The target is a response regulatory domain-containing protein from Sphingomonas.

Target sequence: MCHVLVIEDDFLIADHIIQLIETAGATSFAQAGSQDEAIAEARLRPPAFIMSDVTLSAGTGPHAVRAIIAEQGAMPVIFVTGTPGACHPCHAPMVILEKPINERLLIDTFRRLAPH

Starting binder sequence: HLSEEERAKIERNKKRFERFQKMFKKEEGKDPSEASKEEILDFIERLADKMKEMGVSDESIAKILKNLLSQ

Predicted structure:
């Protein structure tokens, strides 16, 4: 069982990501469209994996991720973004993938990082 | 009795449908249950076109729409 938090304010992009990681073995999902929603959702149901945009309409993905990890401990993170240069802090082992989404690359990266 | 895999698939499909409902209401101003078949089909066509513009593969578009319509 792998519960994935998807931090993305565009519902279509979120659904695309969810379809791809479902193919890659994810079994449960939550979606949040803002930094505050992401933090609240992670508290409600702790994720094993985070897929996040960098820039959000309210807040940022990296700040949400940092807050979640500070509360719940380290977990795999993939950033999927059209603004890779704005990803700070985005430290290894976190991975940055660019939009438009390369479907094979996203699936392969998720499989590589997902817990066993 | 449903297997673990079957329960997980049902749960994933419920979540996907809830997002569709939110998208439809945001764009059309009403819940899908209040919309005509033609309004729903027109929305689905626009959704497919938007996904194609975003670079989503035809295969992924078909899977996303199939899962939404199976609800």
């Amino acid at each position: 069982m792998c519960h994935v938090l998807v931090i993305e304010d565009d519902f279509l992009i979120a659904d695309h990501i969810i379809q791809l990681i479902e193919t890659a073995g994810a079994t449960s999902f939550a979606q949040a469209g803002s930094q505050d929603e992401a933090i609240a959702e992670a508290r409600l149901r702790p994720p094993a994996f985070i897929m996040s945009d960098v820039t959000l309409s309210a807040g940022t993905g990296p700040h949400a991720v940092r807050a979640i990890i500070a509360e719940q401990g380290a977990m795999p993170v993939i950033f999927v973004t059209g603004t890779p240069g704005a990803c700070h802090p985005c430290h290894a082992p976190m991975v940055i993938l660019e939009k438009p989404i390369n479907e094979r690359l996203l699936i392969d990266t998720f499989r590589r990082l997902a817990p066993h | 009795h449903l297997s673990e895999e079957e329960r997980a698939k049902i749960e994933r499909n419920k979540k996907r449908f809830e997002r569709f409902q939110k998208m439809f209401k945001k764009e059309e101003g009403k819940d899908p249950s209040e919309a005509s078949k033609e309004e729903i089909l027109d929305f689905i066509e626009r959704l497919a076109d938007k996904m194609k513009e975003m670079g989503v593969s035809d295969e992924s578009i078909a899977k996303i729409l199939k899962n939404l319509l199976s609800q």

All structures and effects on binding are computed rather than measured, and reflect how a predictive model judges the interface.

## Mutant 1: K22Y+M23V

Once K22Y+M23V is made, the predicted interaction with the target is undermined. In the starting binder, these helix 1 residues rest on a hydrophobic patch, K22 against target F11 and M23 against target L12. The mutant cannot be placed reliably, so its contacts offer no explanation, and the starting design remains the running best.

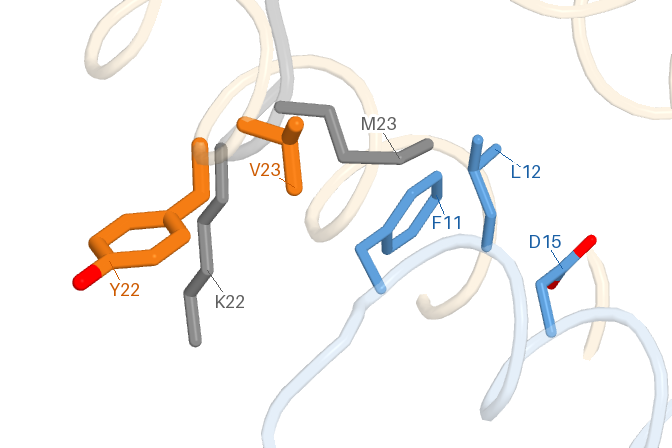
K22Y+M23V near target F11, L12 and D15, with old side chains in gray, new ones in orange and target residues in blue. Throughout, dashed lines are the polar contacts of just the one model drawn; the discussion ignores those that don't recur across predictions.

## Mutant 2: R12K

In terms of predicted binding, R12K is neither a gain nor a loss, and it is not kept. Binder R12, in helix 1, forms a salt bridge with target E22 and lies against target F29. Lysine retains the positive charge, which may be enough, although its contacts are uncertain.

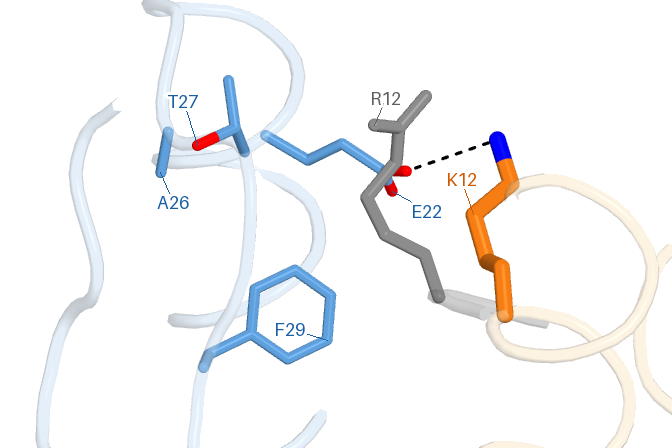
R12K beside target E22, A26, T27 and F29.

## Mutant 3: R16K+K63S

Our calculations indicate that R16K+K63S disfavors complex formation. Binder R16 in helix 1 pairs with target E22, and binder K63 in helix 3 touches target Q19. The shorter replacements may reach these partners less well, but no dependable model of the complex shows this.

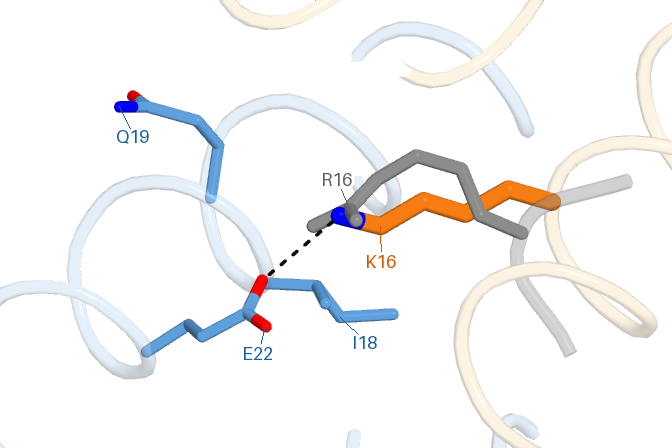
R16K with target I18, Q19 and E22.

## Mutant 4: V56M

Once V56M is made, the modelled interaction is strengthened. Binder V56, in the loop between helices 2 and 3, contacts target H16, whereas methionine reaches both H16 and L12. The longer, flexible side chain probably covers more hydrophobic surface, outweighing the lost contact between binder K63 and target Q19. This mutant becomes the running best.

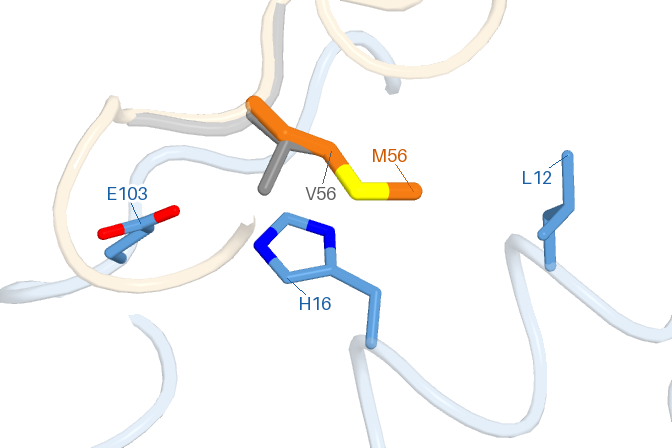
V56M among target L12, H16 and E103.

## Mutant 5: M54Y+G55E

In terms of predicted binding, M54Y+G55E is an improvement over the running best. In helix 2, tyrosine keeps the methionine's contacts with target L12 and I13 and adds packing and a hydrogen bond to target D10. In the loop, glutamate meets target P100, where glycine had no lasting partner. Either change could contribute, and both are carried forward.

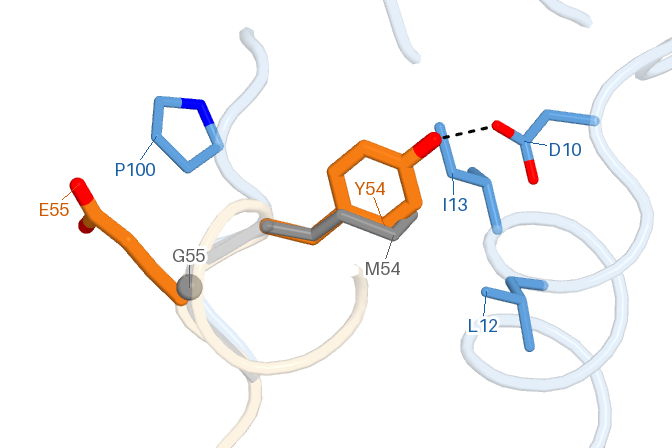
M54Y+G55E with target D10, L12, I13 and P100.

## Mutant 6: M23D+L47Y

Our calculations indicate that M23D+L47Y disfavors association with the target. Binder M23 covers target F11 and L12, but aspartate retains only F11. Tyrosine at position 47, in helix 2, adds target F11 to the leucine's L12 contact, while binder K22 loses F11. A charge beside this nonpolar patch may cost more than is gained from new links between binder R16 and target D15, and binder R19 and target Q31.

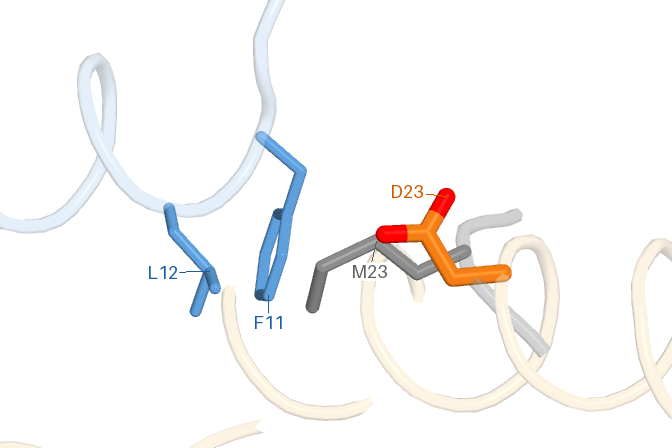
M23D next to target F11 and L12.

## Mutant 7: Y54N+E55L

Once Y54N+E55L is made, the predicted interaction is severely undermined. The changes replace the binder residues that engage target D10, L12, I13 and P100, and no trustworthy arrangement of the complex emerges. Asparagine is plausibly too small and polar to stand in for the tyrosine ring, though E55L may share the blame.

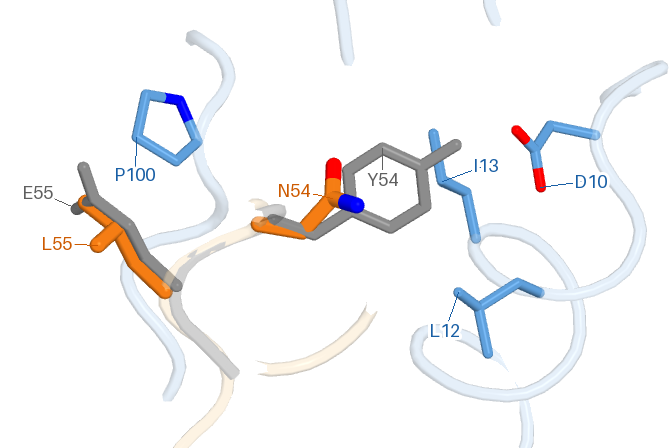
Y54N+E55L with target D10, L12, I13 and P100.

## Mutant 8: K22E+M56F

In terms of computed binding, K22E+M56F is level with the running best. Phenylalanine in the loop keeps target L12 and H16 and also reaches I13, while glutamate at binder position 22 gives up the lysine's contact with target F11. These effects may cancel, or both may be small. Neither change is retained.

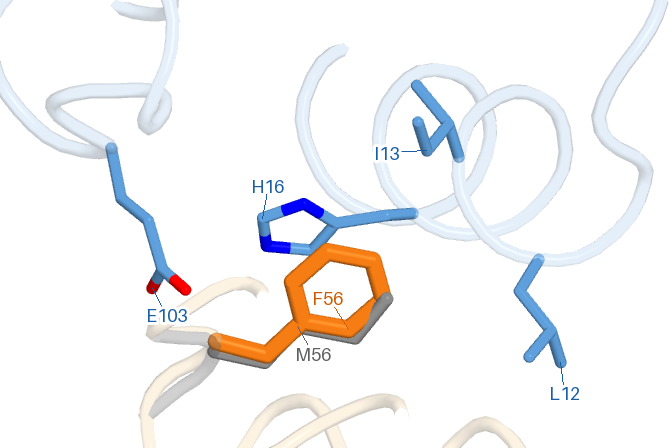
M56F among target L12, I13, H16 and E103.

## Mutant 9: Y54N+S60N

Our calculations indicate that Y54N+S60N strongly disfavors complex formation. In the running best, binder S60 in helix 3 hydrogen-bonds to target Q19 and E103, and binder Y54 to target D10. The mutant's placement is unresolved. Sharing Y54N with mutant 7, it suggests that the tyrosine matters, without clearing S60N.

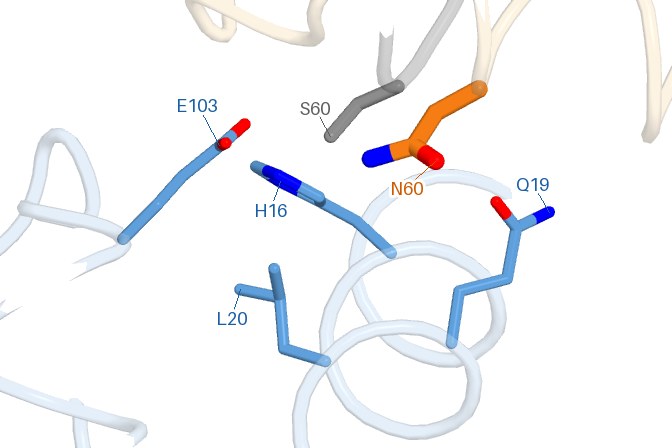
S60N near target H16, Q19, L20 and E103.

## Mutant 10: K15D+Y54M

Once K15D+Y54M is made, the interaction is expected to weaken. Restoring methionine preserves packing with target L12 and I13 but forfeits all contact with target D10, including the hydrogen bond. Binder K15, in helix 1, only grazes target F29, and aspartate there has no consistent partner. Losing D10 seems the likelier cause, although the charge reversal is not tested alone.

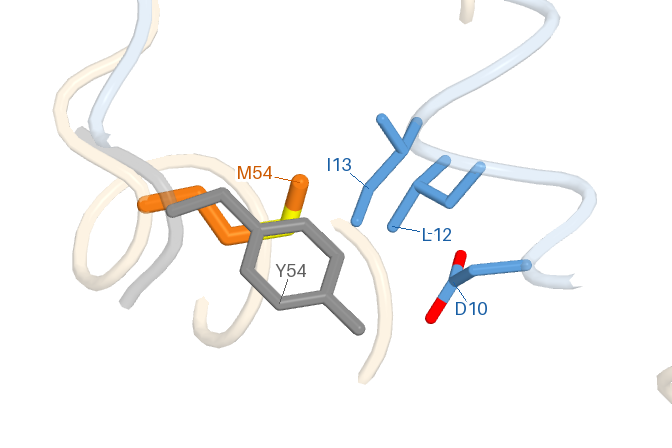
Y54M beside target D10, L12 and I13.

## Mutant 11: Y54Q+K63Y

In terms of predicted binding, Y54Q+K63Y is a large step backward. Glutamine holds only target I13, losing D10 and L12, and binder I64 parts from target H16. Binder Y63 sits more firmly on target Q19 than the lysine does, and binder R16 gains a salt bridge to target D15, but these additions apparently cannot compensate.

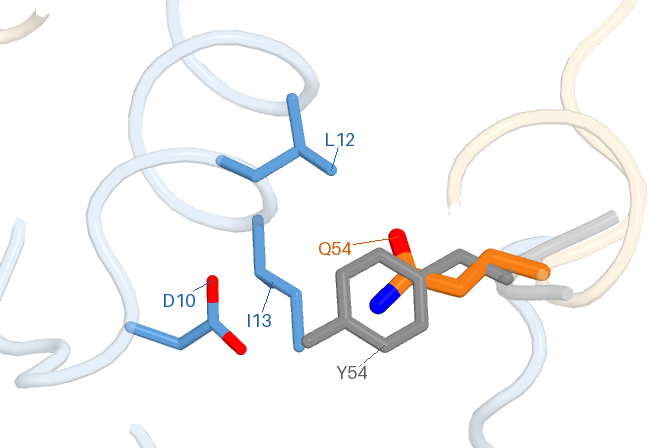
Y54Q beside target D10, L12 and I13.

## Mutant 12: K22S+M56H

Our calculations indicate that K22S+M56H weighs heavily against complex formation. Binder K22 ordinarily leans on target F11, and binder M56 on target L12 and H16. Serine and histidine may offer too little nonpolar surface to these sites, but the modelled complex is too uncertain to confirm it.

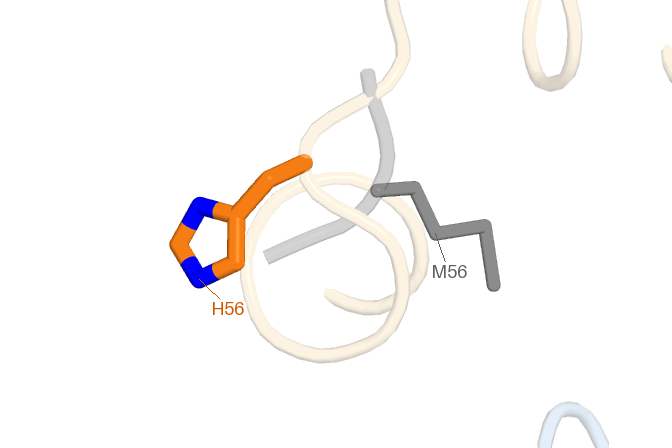
M56H with the old binder laid onto the new pose, where no target residue is near enough to be drawn.

## Mutant 13: M23V

Once M23V is made, the predicted interaction is preserved as in the running best. Valine keeps target F11 but not L12, and binder K22 loses F11. Meanwhile, binder R16 switches its salt bridge from target E22 to D15, and binder K15 gains one with target E41. The change is not kept. Its tolerance hints that the loss in mutant 1 involves K22Y, although the backgrounds differ.

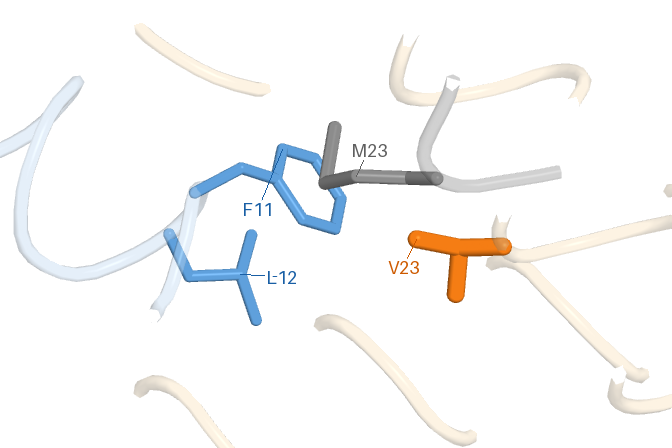
M23V next to target F11 and L12.

## Mutant 14: K15I+E55Q

In terms of modelled binding, K15I+E55Q brings neither gain nor loss, and it is set aside. Glutamine lies against target P100 as glutamate does, suggesting that this contact needs no negative charge. Isoleucine at binder position 15 loses only a marginal contact with target F29.

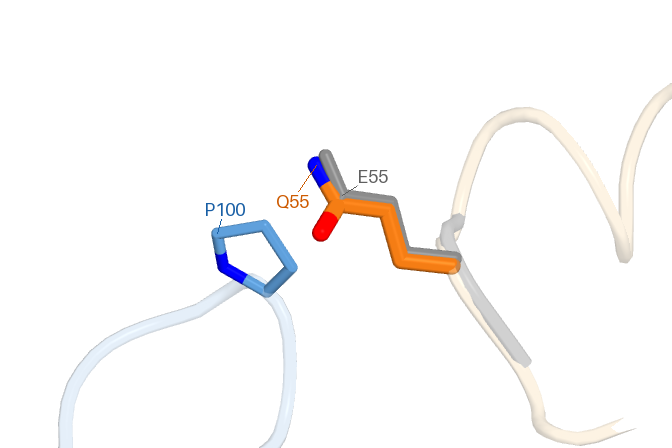
E55Q with target P100.

## Mutant 15: L47V+M51F

Our calculations indicate that L47V+M51F greatly disfavors complex formation. Both original residues project from helix 2 onto target L12. Shortening one while making the other bulky and rigid could spoil the fit around that leucine or within the binder itself, but the mutant has no well-defined binding geometry to examine.

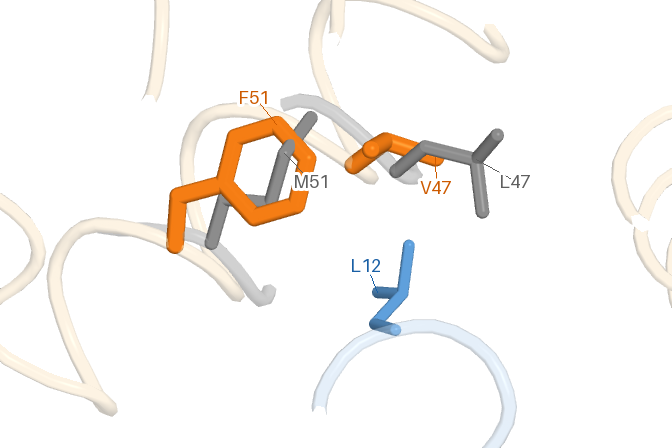
L47V+M51F around target L12.

## Mutant 16: K50R+I64L

Once K50R+I64L is made, the computed interaction is strengthened. In helix 3, binder I64 contacts target H16, whereas leucine spans target D15, H16 and Q19 and makes a backbone hydrogen bond to Q19. Binder K63 also settles against Q19, and the bond from binder S60 to Q19 becomes a backbone one. Arginine at position 50, in helix 2, touches target L12 less than lysine does. The closer fit of helix 3 may explain the gain, but neither change is isolated, and both enter the running best.

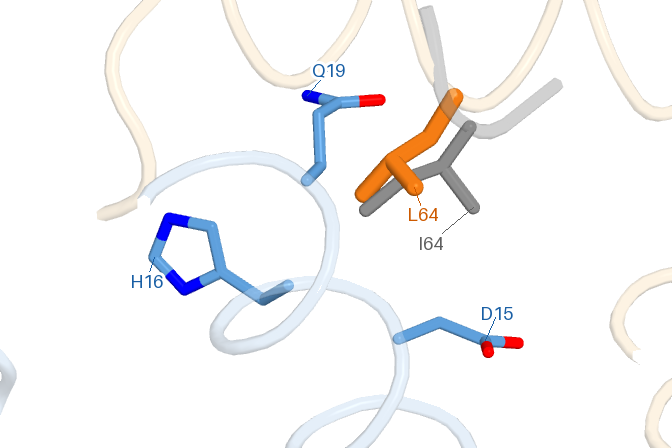
I64L with target D15, H16 and Q19.

## Mutant 17: K15G+L68M

In terms of predicted binding, K15G+L68M improves on the running best. Binder position 15 has no persistent target contact before or after, and methionine at position 68, in helix 3, adds only a faint contact with target L12. The contacts do not explain the gain. Both changes are carried forward.

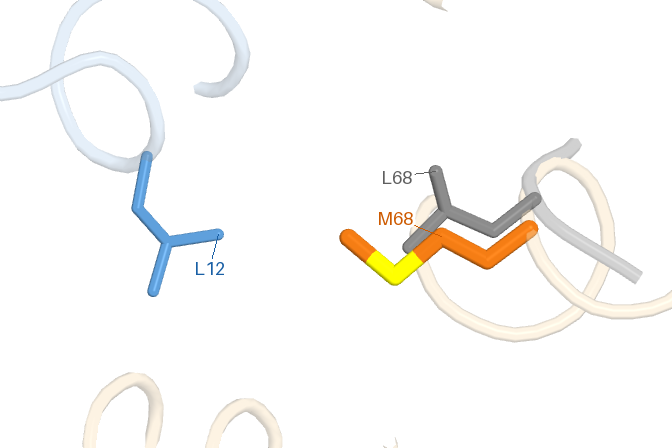
L68M near target L12.

## Mutant 18: K63D+L64I

Our calculations indicate that K63D+L64I disfavors association. Isoleucine retains target D15, H16 and Q19 and makes a backbone hydrogen bond to Q19, while aspartate scarcely reaches the Q19 that lysine rests on. Reduced packing, or a negative charge facing an acidic surface, may be responsible, though a cost from L64I is not excluded.

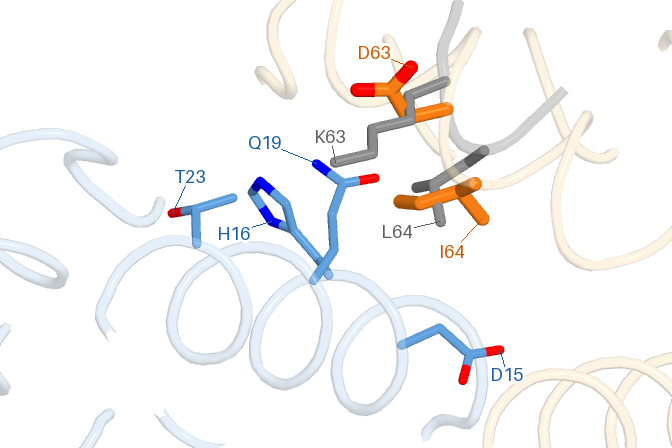
K63D+L64I with target D15, H16, Q19 and T23.

## Mutant 19: R16K+K22E

Once R16K+K22E is made, the predicted interaction is sharply undermined. Binder R16 now only skims target D15, I18 and E22, and lysine skims D15 alone. Glutamate at binder position 22 still contacts target F11, but binder R19 loses target Q31. These modest differences do not account well for so large a drop. R16K also accompanies a loss in mutant 3, whereas K22E is tolerated in mutant 8, so suspicion falls tentatively on replacing the arginine.

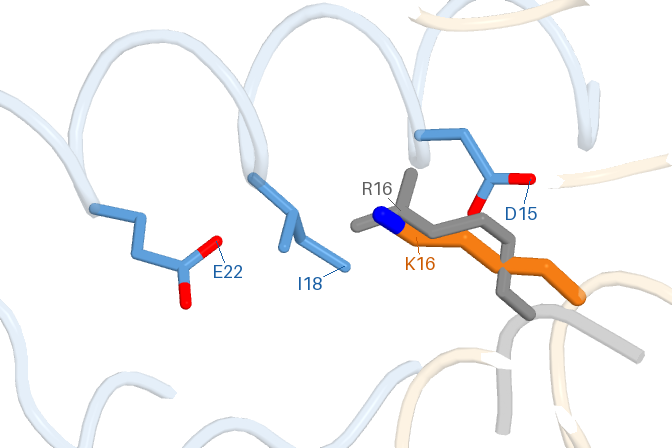
R16K near target D15, I18 and E22.

## The final design and the target's preferences

The overall best is mutant 17, which carries K15G+K50R+M54Y+G55E+V56M+I64L+L68M relative to the start. It is predicted to bind far better than the starting design, and its interface is modelled with confidence.

Final binder sequence: HLSEEERAKIERNKGRFERFQKMFKKEEGKDPSEASKEEILDFIERLADRMKEYEMSDESIAKLLKNMLSQ

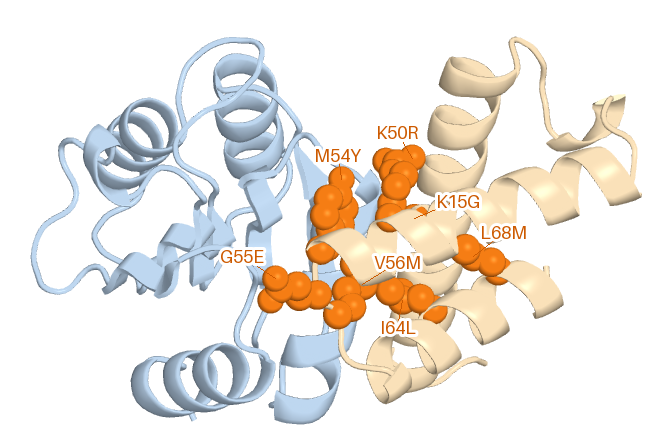
The whole final complex, with the target in pale blue, the binder in pale orange and side chains that differ from the start as orange spheres.

The predictions favor a binder that surrounds target F11, L12 and I13 with nonpolar surface, supplied here by binder M23, M51 and Y54 and the long side chains of K22 and R50. Tyrosine at position 54 has the most consistent support: it covers target L12 and I13 while hydrogen-bonding to D10, and every mutant that replaces it fares worse, although each carries a second change. In the binder loop, methionine is preferred to valine at position 56, against target H16, and phenylalanine appears tolerable. Position 55 can meet target P100 with glutamate or glutamine. In helix 3, the favored designs place K63 against target Q19 and L64 across target D15, H16 and Q19.

Around this core, the modelled interface matches the target's acidic residues with basic or hydrogen-bonding partners. Binder R12 pairs with target E22, binder R19 with target D15, and binder S57 and S60 with target E103. Arginine is also the safer choice at binder position 16.

The predictions argue against designs with a smaller polar residue at binder position 54, aspartate at 23 or 63, K22S together with M56H, or L47V together with M51F. These warnings all come from paired changes, so they apply most firmly to the combinations tried.